The starting design is a 70-residue minibinder set against a mostly helical face of its target, a lysozyme inhibitor LprI N-terminal domain-containing protein from Paraburkholderia. Every structure and binding outcome described here is a computational prediction, and none comes from an assay.

Target sequence: MLADSVKLYAYIRKISSGDKRIALDANYKLWGEKIKSDCNLIGFAFNEWKNEYSPDTDFQIAACRQKVAAQEFEFYKSLTCPDDMETSAAPKCAAIQKVLGAGR

Starting binder sequence: EINIIAETPEEAAEKILEILKDRPPFEYYPVNVSVGGKSLFGQFSLEDSSEFYETLKILVDLLKDILAEN

Folding the sequences together gives this model.
Amino acid sequence: MLADSVKLYAYIRKISSGDKRIALDANYKLWGEKIKSDCNLIGFAFNEWKNEYSPDTDFQIAACRQKVAAQEFEFYKSLTCPDDMETSAAPKCAAIQKVLGAGR
Amino acid sequence: EINIIAETPEEAAEKILEILKDRPPFEYYPVNVSVGGKSLFGQFSLEDSSEFYETLKILVDLLKDILAEN
């Protein structure tokens, strides 16, 4: 999941420049910060906002990170191929297939 | 927050590997990388070593591209 997102990010970065590239780089950093922020709050919520750290907290946080990482991947897919998301079959976008390989 | 300063993309990769090798595998590790006055953000997980090294290779290639643009 992380490797696929960075492949798409690298592809988009290669075809971007100037202020658009700066915005892309800032967005990539924000996704990393979002994983940390969201999943810290998931840990708090799992412990009912008490000063506790139940044994399963680490697993809940890990599941959260995978979920947010999947959201990041879908976002970079939408940047790579911004049309026809409503008609989504298997990835039809040639750019996604070129970068990630078929069936992705 | 992890901040790496290196003289080459290859050196940056070595430093990232060294600093992350003993870290918990379920964490995601944001890394700010600077090479030759150019900076990139990287994001790593140690859960899957194949994915980690693939991500590391992509970062190295990005840094090489950035340095070549100057």

The binder's second helix runs along the target's N-terminal helix. At one end, binder E51 hydrogen bonds to the backbone of the target's first residues, and binder E54 pairs with target K7. Binder I58, L62 and I66 then cover the stretch from target V6 to R13, and binder E69, just beyond the helix, pairs with target R21. The strands contribute too: binder Y28 lies against target L2, I35 and R65, and binder F41 against target Y28 and K29. Note that each chain has its own Y28. The binder's loop residues F26 and E27 also meet target R65.

Each step applies mutations to the template, meaning the best design so far. Mutations always refer to binder positions.

Step 1. With Y28→I + E51→R applied, predicted binding to the target is reduced. The smaller isoleucine stays against target L2 and reaches Q66, but leaves I35 and R65. At position 51, arginine gives up the hydrogen bonds to the backbone of target M1, L2 and A3. It forms a salt bridge with target D4, yet also brings its positive charge near target K7 and R104. Either mutation could account for the loss, and this step cannot separate them. The starting design remains the template.

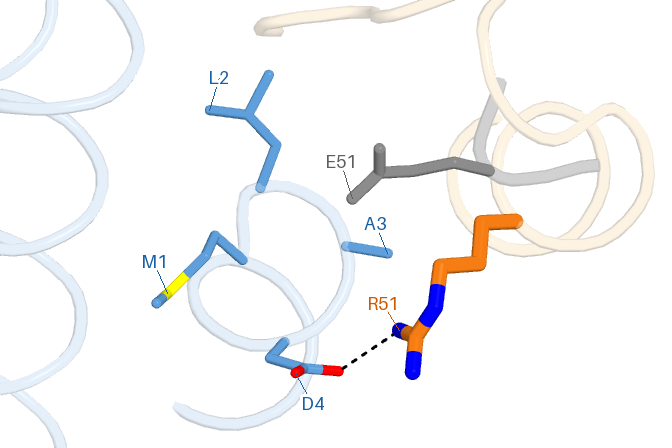
E51→R beside target M1, L2, A3 and D4, with the old side chain in gray, the new one in orange and target residues in blue. Throughout, dashed lines are the polar contacts of just the one model drawn; the text counts only contacts that most of the models share.

Step 2. The binder with E51→W is predicted to underperform the template. Tryptophan rests against target L2 and A3, as glutamate does, but the backbone hydrogen bonds disappear. The start of a helix exposes backbone NH groups, for which a carboxylate is a natural partner. The likely lesson is that a large ring cannot replace this polar pairing, and E51 is kept.

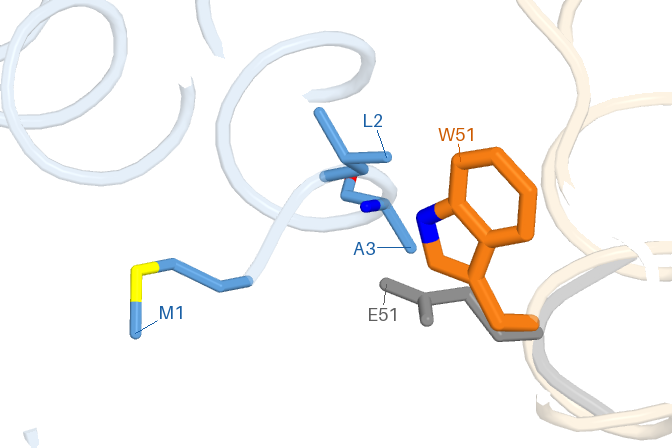
E51→W next to target M1, L2 and A3.

Step 3. With F41→Y, the binder is expected to grip the target about as well as before. From the third strand, either ring lies against target Y28 and K29. The added hydroxyl finds no new partner, which suggests that the shared aromatic ring does the work. The template keeps F41.

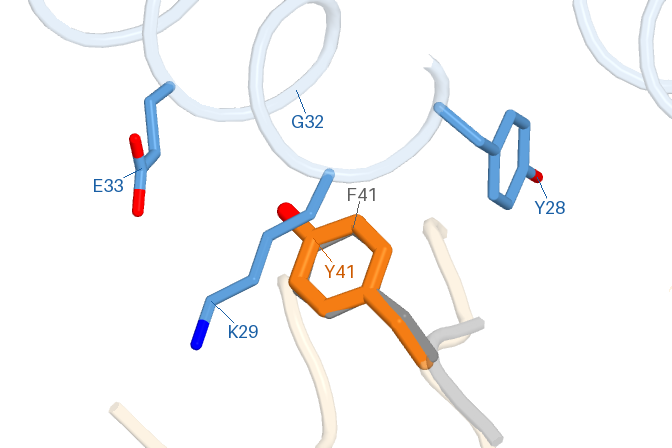
F41→Y with target Y28, K29, G32 and E33.

Step 4. Following E47→N + L62→M, the binder is predicted to bind more strongly. In the loop, E47 only grazes target Q66, and asparagine makes no lasting contact at all. On the helix, methionine preserves leucine's contacts with target Y9 and A10 and extends to R13, which binder L40 now touches as well. A longer, flexible side chain may fit better along the nonpolar stem of that arginine, although neither mutation is tested alone. Both enter the template.

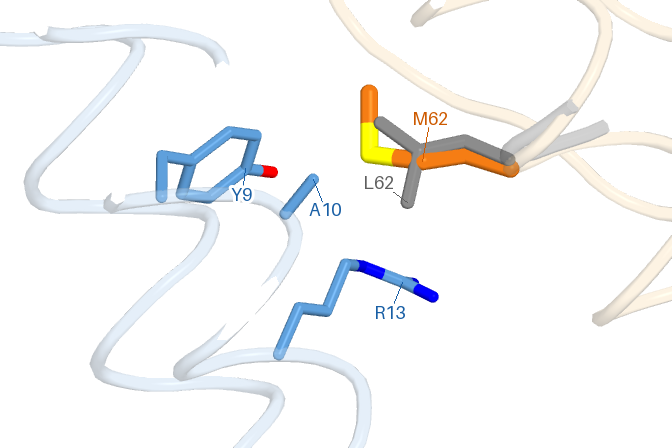
L62→M with target Y9, A10 and R13.

Step 5. With N47→D applied, modelled binding is enhanced. Aspartate is almost the same size as asparagine but carries a negative charge, and the previously idle position now forms a salt bridge with target R65. Binder F26 also settles against target A62, and binder T55 against target V6. The new charge pair is the most plausible cause. Notice that the original glutamate has the same charge without making this bridge, so side-chain length probably matters too. D47 is carried forward.

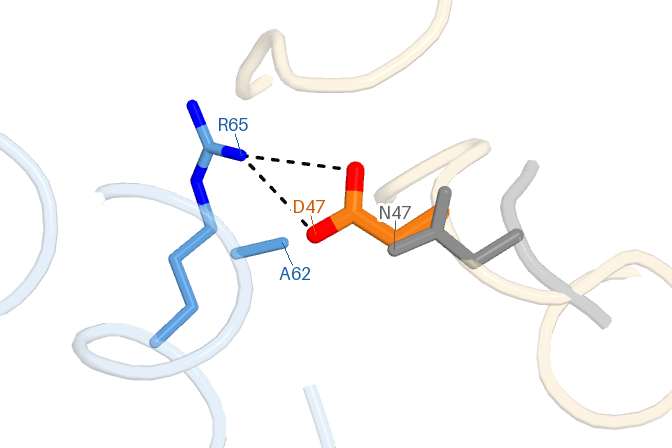
N47→D near target A62 and R65.

Step 6. The binder with I58→W falls far short of the template in predicted binding. Isoleucine sits in the middle of the second helix, against target V6 and K7. Tryptophan touches both and adds A10, but the rest of the interface shifts. Although some contacts appear elsewhere, binder F26 leaves target D58 and A62, and binder E54 leaves target A3. One reading is that the ring is too bulky for the space between the helices and displaces the binder. Touching more residues need not mean fitting better, and I58 stays.

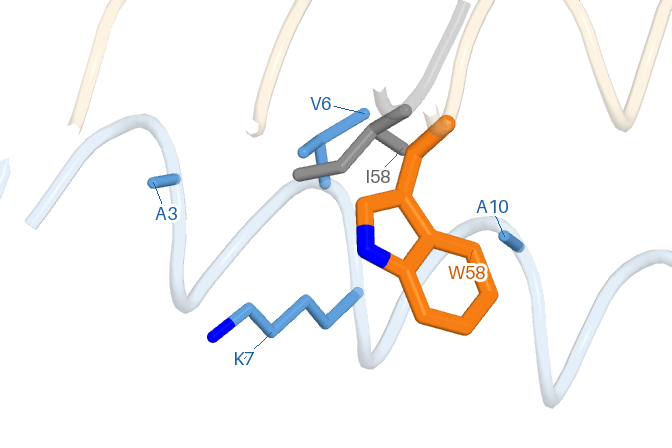
I58→W among target A3, V6, K7 and A10.

Step 7. With E54→W + E69→Y, the computed grip on the target is far worse. In the template, these glutamates form salt bridges with target K7 and R21, toward opposite ends of the binder's second helix. The variant cannot be placed reliably on the target, so its new contacts are unknown. Exchanging the charge pairs for neutral rings is a reasonable explanation, but the share of each mutation remains open. Neither is kept.

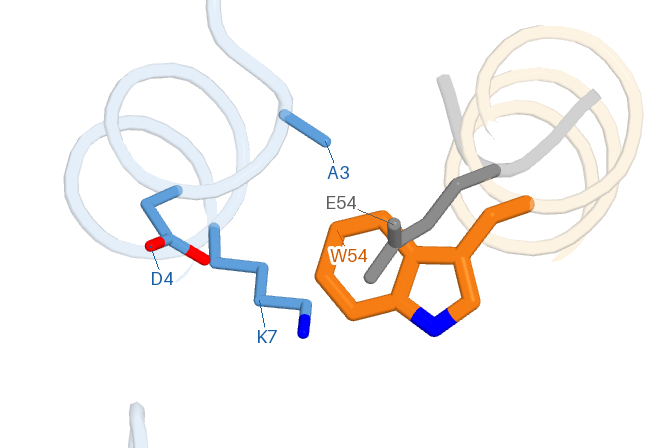
E54→W near target A3, D4 and K7, with the variant laid onto the template's pose.

Step 8. Following L40→M, the binder is expected to bind about as strongly as before. Both side chains reach from the third strand to target R13. With methionine here, binder M62 loses its own contact with that arginine at no evident cost, a reason not to lean too heavily on that contact in explaining step 4. The template retains L40.

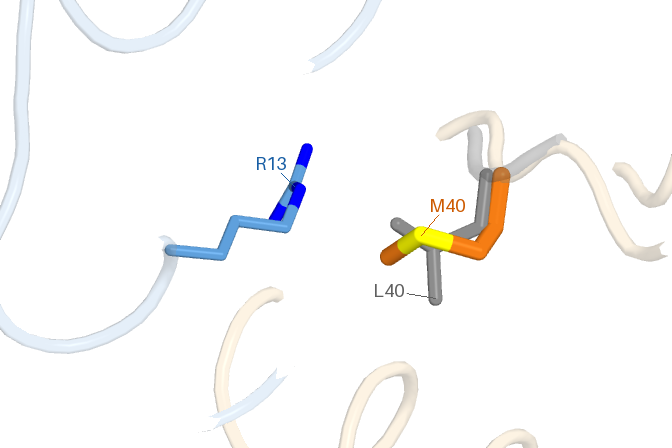
L40→M beside target R13.

Step 9. With D47→V + D65→S applied, predicted binding is sharply reduced. In the template, binder D47 pairs with target R65, and binder D65, on the second helix, pairs with target K14. Neither valine nor serine keeps a stable contact with the target. The result fits the idea that this surface rewards acids placed opposite its basic residues, though the loss cannot be divided between the mutations. Both aspartates stay.

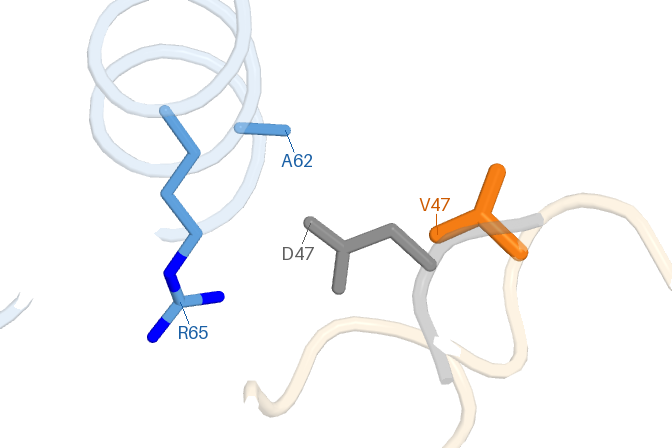
D47→V near target A62 and R65.

Step 10. The binder with F26→S is computed to bind less well than the template. The phenylalanine in this loop covers target D58 and A62. Serine still touches D58, keeps the backbone hydrogen bond to target R65 and adds a hydrogen bond to target Y53, but no longer reaches A62. Further hydrogen bonds appear elsewhere, while binder T55 slips off target V6. Polar groups must give up water to pair with each other, so the new bonds probably repay less than the buried ring provides. F26 is retained.

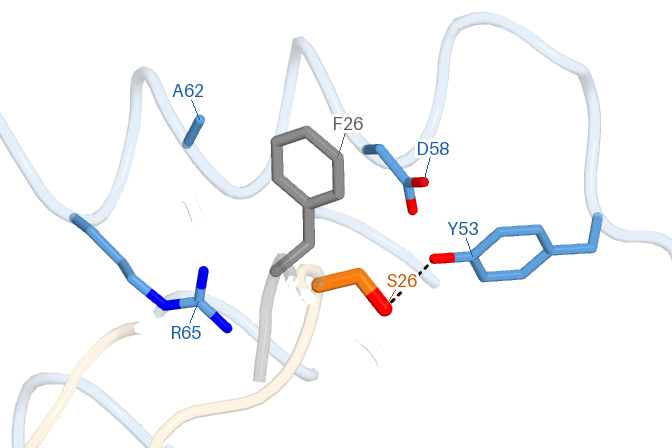
F26→S with target Y53, D58, A62 and R65.

Step 11. With P30→E, the binder is predicted to grip the target better. Proline, in the second strand, has no lasting contact with the target. Glutamate lies along target K36 and forms a salt bridge with it, despite the like charge of target E33 nearby. The surroundings adjust as well: for example, binder F26 gains target F59 while losing its backbone hydrogen bond to R65, and binder Y28 and D47 both press against that arginine. The added charge pair is a likely source of the gain, and removing a proline from a strand may also help. E30 joins D47 and M62 in the template.

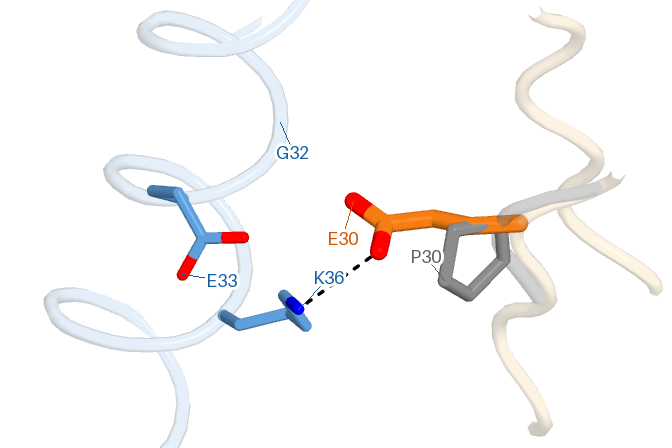
P30→E facing target G32, E33 and K36.

Step 12. Following D47→Q, the modelled binding is much weaker. Aspartate nestles against target A62 and R65 and pairs with the arginine's charge. The longer, neutral glutamine merely brushes A62, and binder F26 also loses target F59. Unlike step 9, this step changes position 47 alone. Together with step 5, it argues that a short acidic side chain is what suits this spot, and the template keeps it.

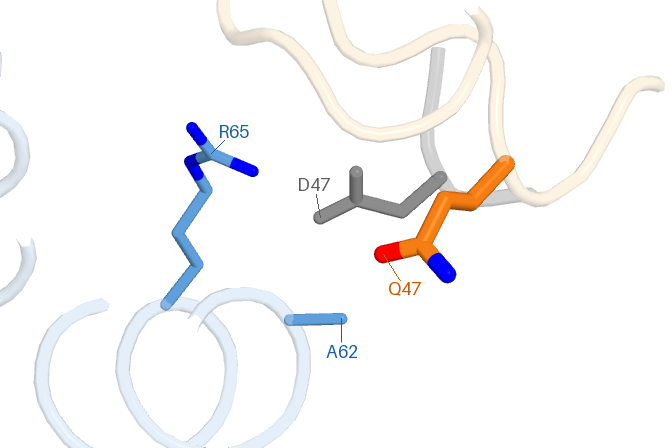
D47→Q beside target A62 and R65.

Step 13. With T55→V applied, predicted binding is essentially maintained. Threonine, on the second helix, only skims target A3 and V6. Valine replaces the hydroxyl with a methyl group and makes fuller contact with both. That looks like a better match for a nonpolar patch, and the contacts do not explain why no gain follows. T55 stays.

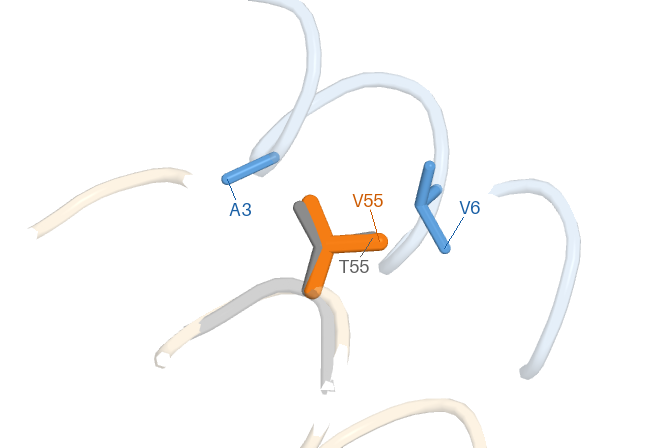
T55→V opposite target A3 and V6.

Step 14. The binder with E27→S is predicted to roughly match the template. Although E27 forms a salt bridge with target R65 in the starting design, it has only a glancing contact there in the current template, as does serine. With binder D47 now paired to that arginine, this glutamate apparently has little to contribute. The template is unchanged.

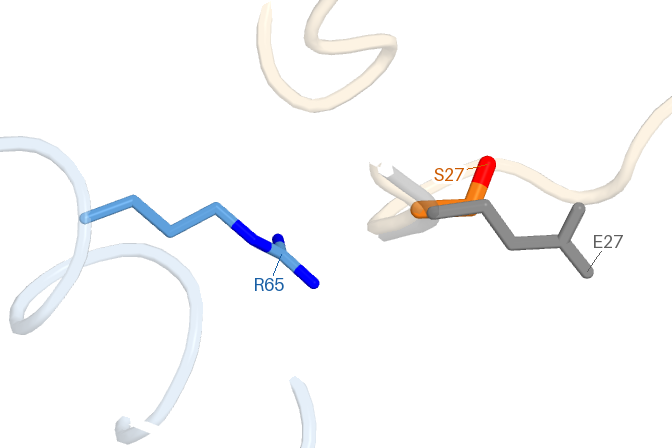
E27→S near target R65.

Step 15. With I58→V, the expected grip on the target is about the same. Valine is one carbon smaller and still meets target V6 and K7. Nearby, binder T55 gains contact with V6, while binder E54 lies less closely against K7. Set beside step 6, this suggests that the position tolerates slight trimming much better than a large increase in bulk. The template keeps I58.

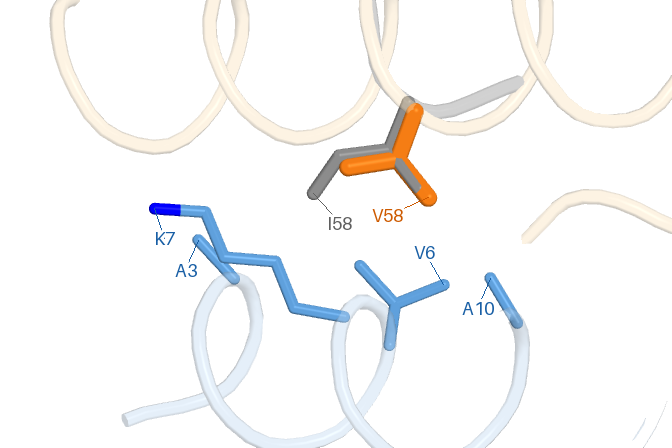
I58→V among target A3, V6, K7 and A10.

Step 16. Following S34→T + Q43→R, the binder is predicted to bind about as strongly as before. Position 34 makes no consistent contact with either side chain. At position 43, glutamine lies against target Y28 and hydrogen bonds to its backbone. Arginine also touches and hydrogen bonds to that tyrosine, and adds a salt bridge with target E72, while binder D47 sits less snugly on target R65. The gain and loss may offset each other, so a new salt bridge is no guarantee of improvement. Neither mutation is adopted.

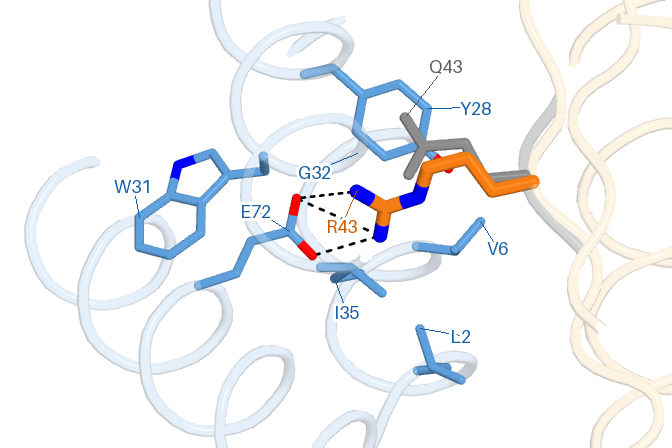
Q43→R with surrounding target residues, including Y28, W31, G32 and E72.

The best design overall is the template established in step 11. It differs from the start by P30→E + E47→D + L62→M, with position 47 changed by way of asparagine. Its predicted binding is far better than that of the starting design, and its interface is modelled with confidence.

Final binder sequence: EINIIAETPEEAAEKILEILKDRPPFEYYEVNVSVGGKSLFGQFSLDDSSEFYETLKILVDMLKDILAEN

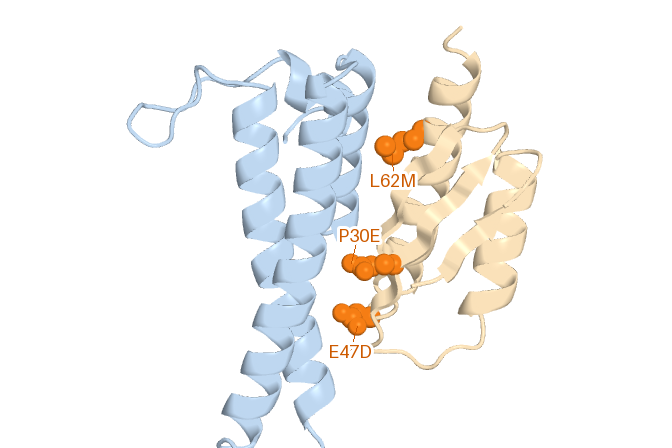
The whole final complex, with the target in pale blue, the binder in pale orange and the changed side chains E30, D47 and M62 as orange spheres.

For this target, the predictions favor a binder that combines well-sized nonpolar contacts with acids facing the target's lysines and arginines. The best-supported choices are aspartate at binder position 47, opposite target R65, and glutamate at 30, opposite target K36. Glutamate at 51 suits the backbone at the target's N-terminus. Binder E54, D65 and E69 pair with target K7, K14 and R21 and appear worth keeping, though the evidence for them comes only from combined mutations.

For the nonpolar contacts, the predictions favor an aromatic ring at binder position 26, phenylalanine or tyrosine at 41, and a compact branched residue such as isoleucine or valine at 58. Leucine and methionine serve about equally at 40. Binder Y28 and M62 belong to the preferred interface, although neither is tested in isolation, while positions 27, 34, 43 and 55 tolerate the substitutions tried. The changes to avoid are a bulky ring at 51 or 58, a small polar residue at 26, and loss of the acids that pair with the target, most clearly the aspartate at 47.